Side-chain swaps in a minibinder for a bacterial multi-ubiquitin domain-containing protein

The target, a bacterial multi-ubiquitin domain-containing protein: MHSPDQQADSAGAAAHGGNTDQAHEYEIVVNARQVDVSKGTLSYIEVVRLAFEHPVIDENTIYTVAYKRGHGDKPEGTMVDGDTVKIKNGMIFYVTPTNRS

The starting binder, 91 residues long: SEEERAKRLMLRLRRAFARRLGLDGRVRYKRRLELFQADFRRDGRPARISAVAYFDRAEGRLVFLLSDAARRVYEFTEREFRRFLAEVERQ

A model of the two together, with the target as the first chain:
Amino acid sequence: MHSPDQQADSAGAAAHGGNTDQAHEYEIVVNARQVDVSKGTLSYIEVVRLAFEHPVIDENTIYTVAYKRGHGDKPEGTMVDGDTVKIKNGMIFYVTPTNRS
Amino acid sequence: SEEERAKRLMLRLRRAFARRLGLDGRVRYKRRLELFQADFRRDGRPARISAVAYFDRAEGRLVFLLSDAARRVYEFTEREFRRFLAEVERQ
Repeated sequence: MHSPDQQADSAGAAAHGGNTDQAHEYEIVVNARQVDVSKGTLSYIEVVRLAFEHPVIDENTIYTVAYKRGHGDKPEGTMVDGDTVKIKNGMIFYVTPTNRS
Repeated sequence: SEEERAKRLMLRLRRAFARRLGLDGRVRYKRRLELFQADFRRDGRPARISAVAYFDRAEGRLVFLLSDAARRVYEFTEREFRRFLAEVERQ
């Protein structure tokens, strides 16, 4: 027997177990471009790929990644390959290649 | 401080672009994002220049990054940025 409670609740349902969570979107800045991301954490390489459409990735090209307005106890910092950082609305990333001096 | 100097140069850039473009473009300095943006038309096509600045601790100097609508990024020393700024200020 099918319970009638299911049909009534779906019509005006206000409470649910969070099973239909929408992806969170964060507004950040990467190299002077506003970018919306849905991930709460970004790795170094993900940030580099947000900065450049086709980044050169080889042993002669290293990217400096710096950021401001990060979370709590580390509001500013840098990233190297292998690092991740928690994303917050209004974070600002600066990504430059360092393959010359 | 270097941060204050960078902000003053960015606001100067905003004023220079605003004067040069008049009503033919939109120029903003978004203080919350520390971001300069100018939207305008060049050769009948939309164009954008955006800019940010930061202090490169490893090199001990300010860096200015300019970006266009095609995601090309141009890195400027402070001297190069001041030269660019002076060009914009020339009508």

The site is mostly strand and loop. On the target, it takes in the stretch from E27 to Q34, the basic pair K68 and R69, and a strand bearing I92 and Y94. The binder meets it mainly with its own strands and a connecting loop. Every structure and binding effect described here is a prediction, however plausible, and none has been measured.

Each variant is built on the working design, the best so far, and compared with it. Swaps always refer to binder residues.

S50Q replaces a serine in the binder's third strand that lies against target A32 and hydrogen-bonds to its backbone. The variant's affinity probably stays level with the working design. The glutamine rests on target R33 instead, while binder S67 takes over the bond to A32, which may explain the even result. The swap is not kept.

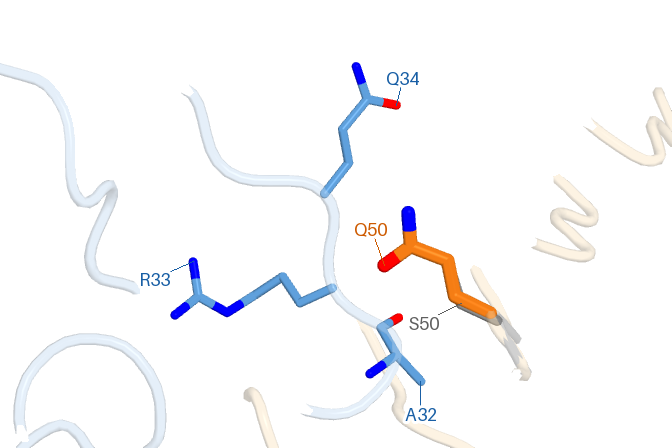
S50Q near target A32, R33 and Q34, with the old side chain gray, the new one orange and target residues blue. Throughout, dashed lines are the polar contacts of just the one model drawn; the description keeps to bonds found in a majority of the models.

L33Y changes a loop leucine that sits against target V29, Q34 and G90. Predicted affinity is lower than for the working design. The tyrosine cannot be placed reliably, though a rigid ring with a polar tip may fit poorly where a leucine nestles. Leucine stays.

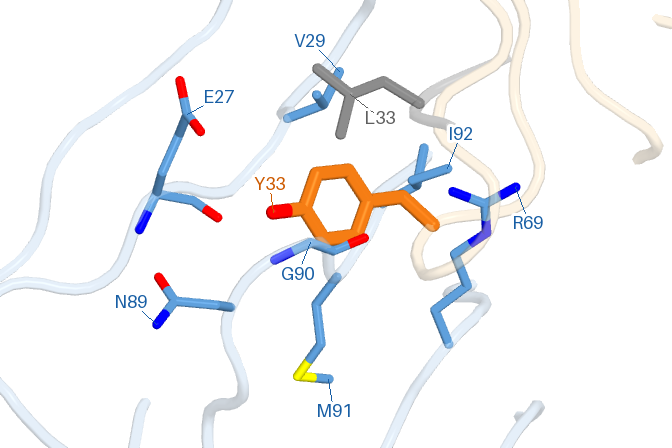
L33Y overlaid on the earlier pose, with target E27, V29, R69 and G90.

V73Y alters a fifth-strand valine in contact with target N31. Set against the working design, its computed binding is judged equivalent. The model offers no trustworthy pose, so there is no telling what the ring touches, and the swap is dropped.

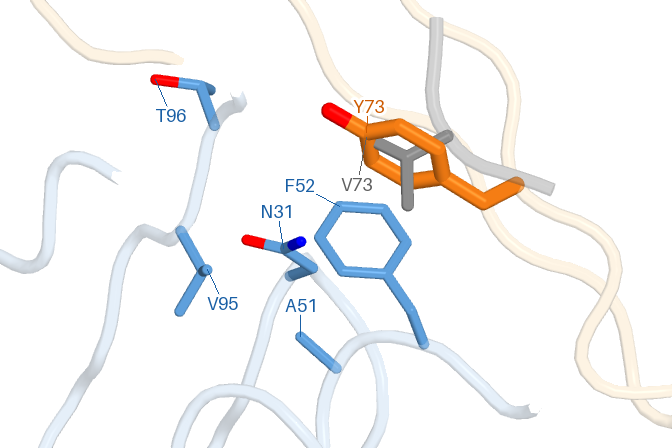
V73Y with target N31, A51, F52 and T96.

K30P + E75D changes a first-strand lysine that hydrogen-bonds to target Q34 and a fifth-strand glutamate resting on target T96. Affinity probably sinks below the working design. The pose is uncertain. Proline could disturb the strand and cannot donate the lysine's hydrogen bond, while aspartate has less reach; either could be responsible. Neither is kept.

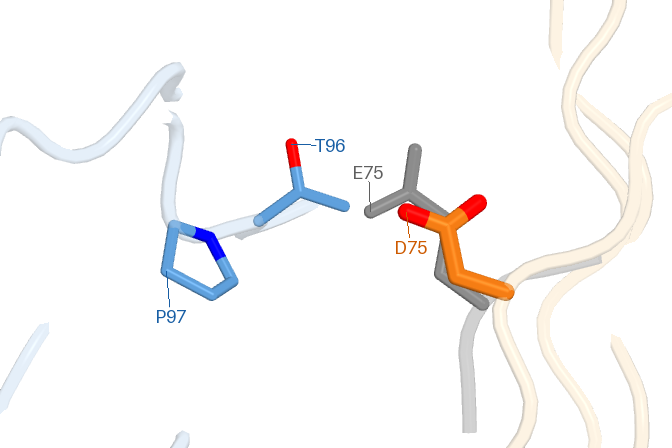
E75D overlaid on the earlier pose, beside target T96 and P97.

V73L returns to the valine against target N31. This variant has higher predicted affinity than the working design. Leucine keeps that contact and binder L35 gains one with target V29, although binder E3 loses its salt bridge to target K68. A slightly longer, flexible aliphatic side chain may fill this spot better than valine, where tyrosine's bulk brought no gain. V73L joins the working design.

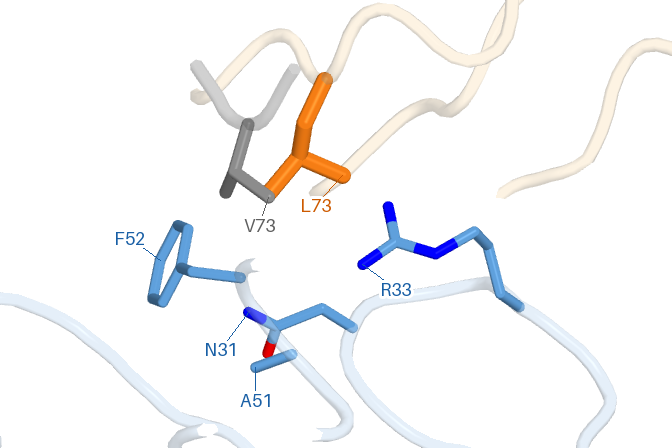
V73L with target N31, R33, A51 and F52.

Q37A trims a second-strand glutamine that hydrogen-bonds to target Q34. Modelled binding is judged far better than the working design's. Alanine makes no lasting contact, but the binder shifts. Its L33 reaches target I28 and forms a backbone hydrogen bond to target R69, replacing those from binder R31 and R32, and its Y54 settles against R69. The glutamine may have been holding the binder in a less favorable position, so even a hydrogen bond can be worth giving up. Q37A is carried forward.

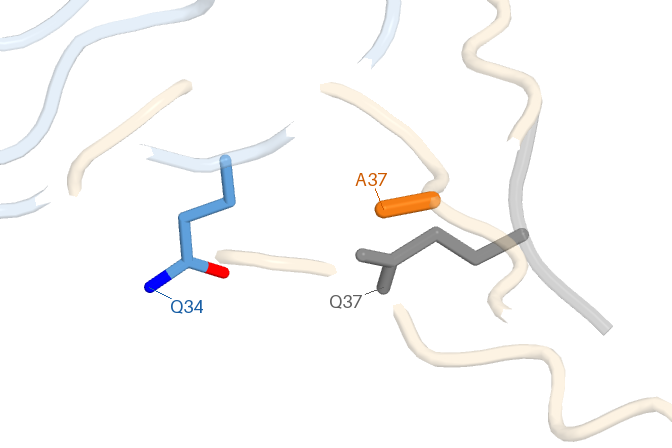
Q37A beside target Q34.

D56Y replaces a third-strand aspartate that forms a salt bridge with target K68 but also lies near the like charge of target E76. Affinity probably falls far below the working design. No dependable pose emerges. Losing the charge pair and adding a bulky ring plausibly outweigh any relief from repulsion. Aspartate stays.

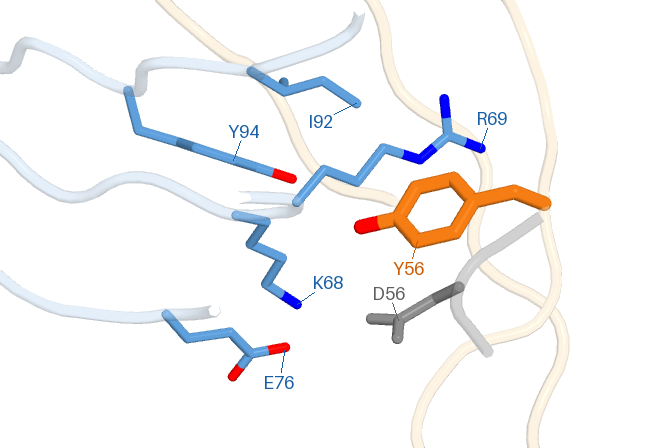
D56Y overlaid on the earlier pose, with target K68, R69 and E76.

Y54F + A58R changes a third-strand tyrosine, which lies on target R69 and I92 and hydrogen-bonds to target Y94, and a loop alanine that grazes target E76. Predicted affinity is higher than for the working design. Phenylalanine sits against target K68 and I92, and binder E34 gains a salt bridge to target R69. The new arginine finds no stable partner. A plain ring may suit the nonpolar surface of isoleucine and the lysine's stem, but the two swaps cannot be credited separately. Both are kept.

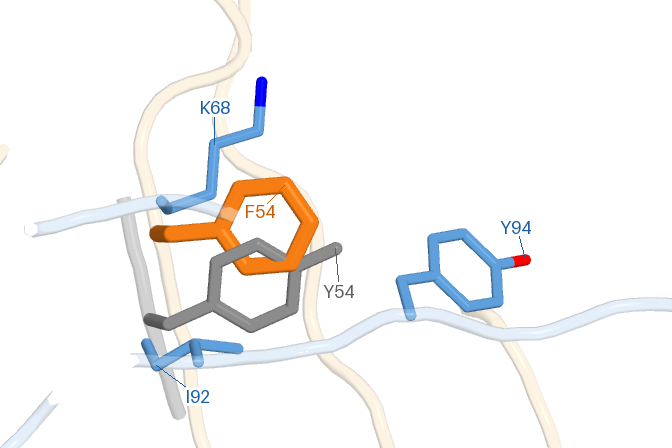
Y54F with target K68, I92 and Y94, the old binder overlaid on the new pose.

L65F enlarges a fourth-strand leucine that rests on target Y94. Against the working design, computed binding is judged far worse. The ring touches target N31, Y94 and T96, but the binder moves: its V52 leaves target V29 and I92, and its L33 loses the backbone bond to target R69. The added bulk seems to win local contacts at the cost of central ones. Leucine is retained.

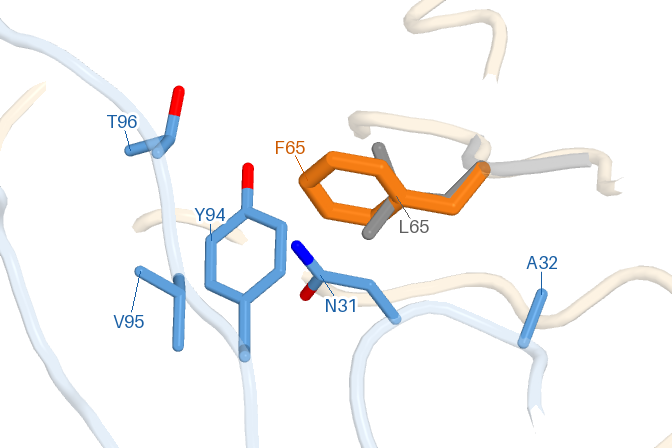
L65F with target N31, Y94 and T96, the old binder overlaid on the new pose.

F36L + R71G changes a second-strand phenylalanine with no regular target contact and a fifth-strand arginine that lies against target R33 despite their like charges. Affinity probably drops below the working design. L36 still has no partner, G71 only brushes target F52, and in the shifted pose binder K30 and L33 let go of target Q34. The arginine's packing may be worth its repulsion, or either swap may loosen the binder's sheet. The pair is discarded.

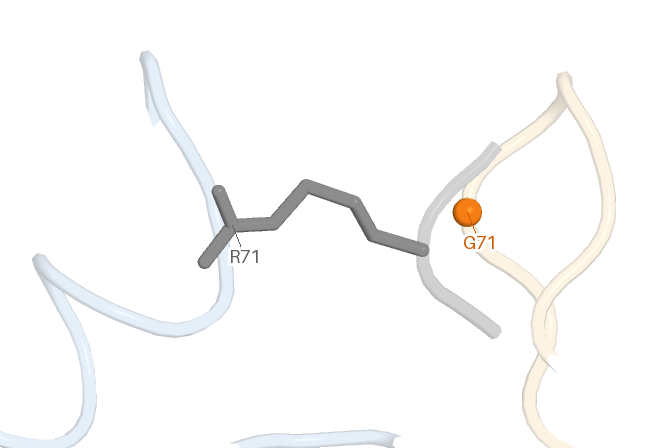
R71G, with the old binder overlaid on the new pose and no target residue near enough to draw.

S50V revisits the serine bonded to the backbone of target A32. Predicted affinity is far lower than for the working design, and the pose is unresolved. Valine cannot make that bond, and it branches close to the backbone. Glutamine, tolerated in an earlier design, is polar and flexible and may have let a neighbor compensate more easily. Serine stays.

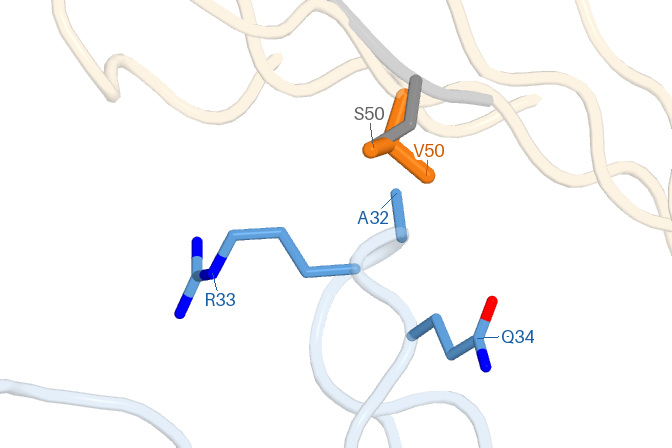
S50V overlaid on the earlier pose, with target A32, R33 and Q34.

F54Y + R71G restores the hydroxyl to the ring lying on target K68 and I92, and removes the arginine against target R33. Modelled binding is judged far worse than the working design's. No reliable pose is available. The result fits a preference for phenylalanine at 54, arginine at 71 or both, but neither swap is tested alone. Neither is adopted.

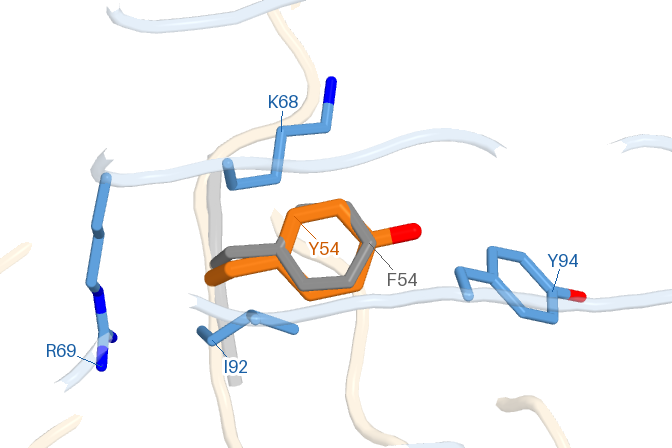
F54Y overlaid on the earlier pose, with target K68, R69, I92 and Y94.

R20E reverses a charge on the binder's first helix, at a position with no persistent target contact. Affinity probably stays level with the working design. The glutamate also stays clear of the target, which likely explains the indifference. Elsewhere, binder E34 trades its salt bridge with target R69 for a backbone bond. The working design is unchanged.

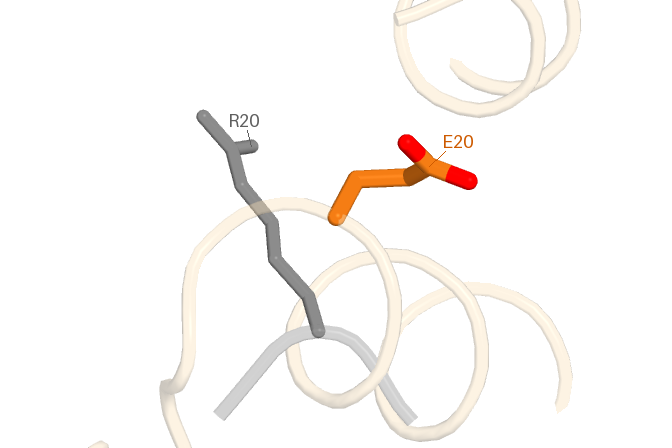
R20E, with the old binder overlaid on the new pose and no target residue in range.

A53I enlarges a third-strand alanine whose backbone hydrogen-bonds to target R69. Predicted affinity is lower than for the working design. The pose shifts, the bond moves to target K68, and binder L33 loses its own backbone bond to R69. A larger side chain may upset the alignment of the two backbones. Alanine remains.

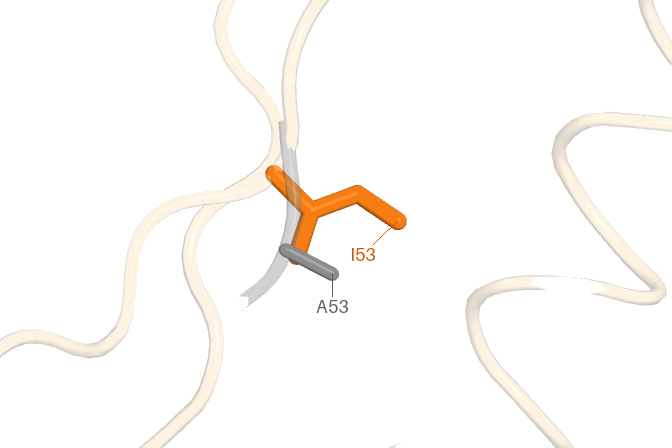
A53I, with no target residue close enough to show.

V52F + L66R changes a third-strand valine seated among target V29, A32 and I92, and a fourth-strand leucine that only skims A32. Compared with the working design, computed binding is judged far worse. Phenylalanine keeps V29 and A32 but exchanges I92 for target R33, while the arginine still only skims A32. The binder shifts, and its A53 loses the bond to target R69. The ring may be too large for the valine's seat, though the new charge could also contribute. Both swaps are dropped.

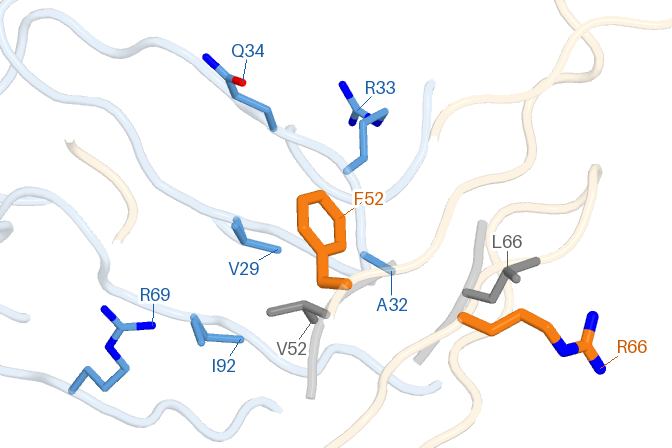
V52F + L66R with target V29, A32, R33 and I92.

A69P puts proline in a binder loop with no sustained target contact. Affinity probably remains about that of the working design. Proline gains no contact either, and the loop apparently tolerates the stiffening without benefit. It is not carried forward.

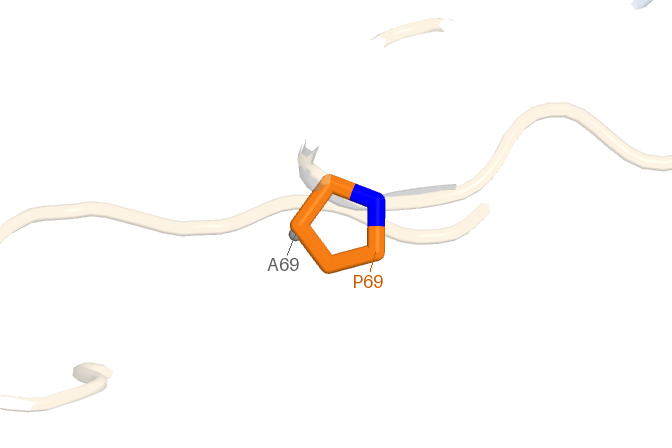
A69P, with no target residue near enough to draw.

E34D + A53K alters two binder residues that engage target R69, the second-strand glutamate through packing and a salt bridge, the alanine through its backbone. Predicted affinity is lower than for the working design. Those interactions survive, but the lysine brings a positive charge close to R69. Repulsion is a likely cost, as is extra bulk, given A53I; the shorter aspartate may also matter. The pair is not kept.

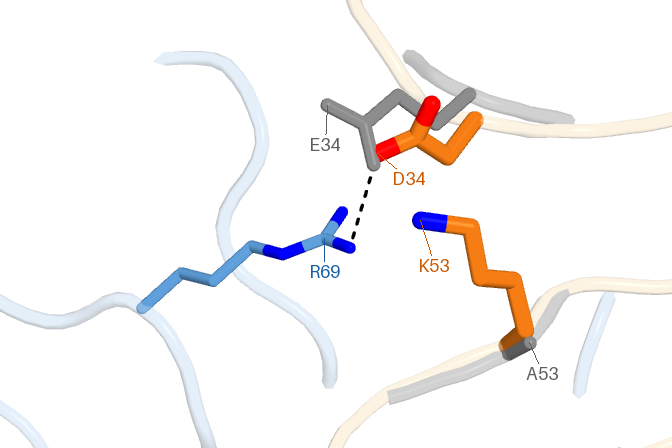
E34D + A53K around target R69, the old binder overlaid on the new pose.

V52G + E75D strips the valine from among target V29, A32 and I92, and shortens a glutamate that now lies on target Y94 and hydrogen-bonds to it. Modelled binding is judged far worse than the working design's. The pose is uncertain. Glycine would leave a hydrophobic gap and could weaken the strand, while aspartate may fall short of Y94, so the blame cannot be divided. Neither swap is adopted.

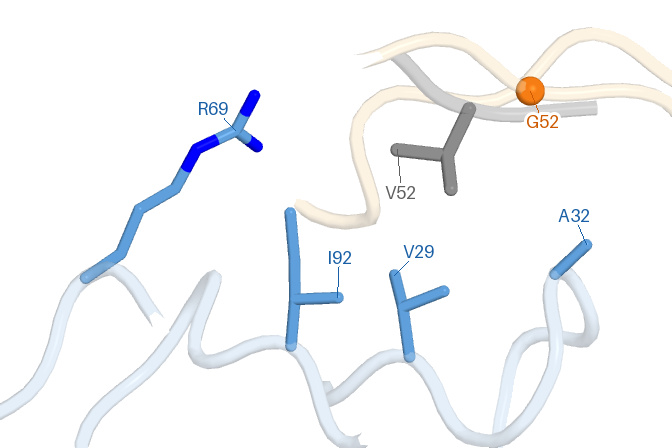
V52G overlaid on the earlier pose, with target V29, A32, R69 and I92.

The best design overall carries Q37A + Y54F + A58R + V73L. It is predicted to bind far better than the starting binder, with a confidently modelled interface.

Its sequence: SEEERAKRLMLRLRRAFARRLGLDGRVRYKRRLELFAADFRRDGRPARISAVAFFDRREGRLVFLLSDAARRLYEFTEREFRRFLAEVERQ

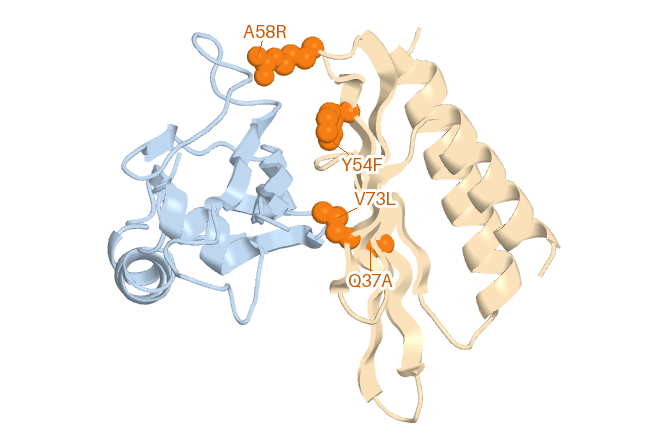
The final complex, with the target pale blue, the binder pale orange and side chains that differ from the start as orange spheres.

For this target, the predictions favor a closely fitted hydrophobic center: binder L33 and L35 on target V29, V52 among target V29, A32 and I92, F54 on target K68 and I92, and L65 and L73 on target Y94. Moderate aliphatic side chains suit most of these positions. Variants with rings at 33, 52 or 65 fare worse, and the plain ring at 54 is supported only by paired swaps.

Around that center, the models favor backbone bonds from binder L33 and A53 to target R69, an acid at 34 to pair with that arginine, and a serine at 50 for the backbone of target A32. Binder K30 and E75 add hydrogen bonds to target Q34 and Y94, and binder R32 and R57 form salt bridges with target E27 and E76. The predictions also favor alanine over glutamine at 37, and keeping D56 and, more tentatively, R71. They argue against bulk or positive charge at 53, valine at 50 and an emptied position 52.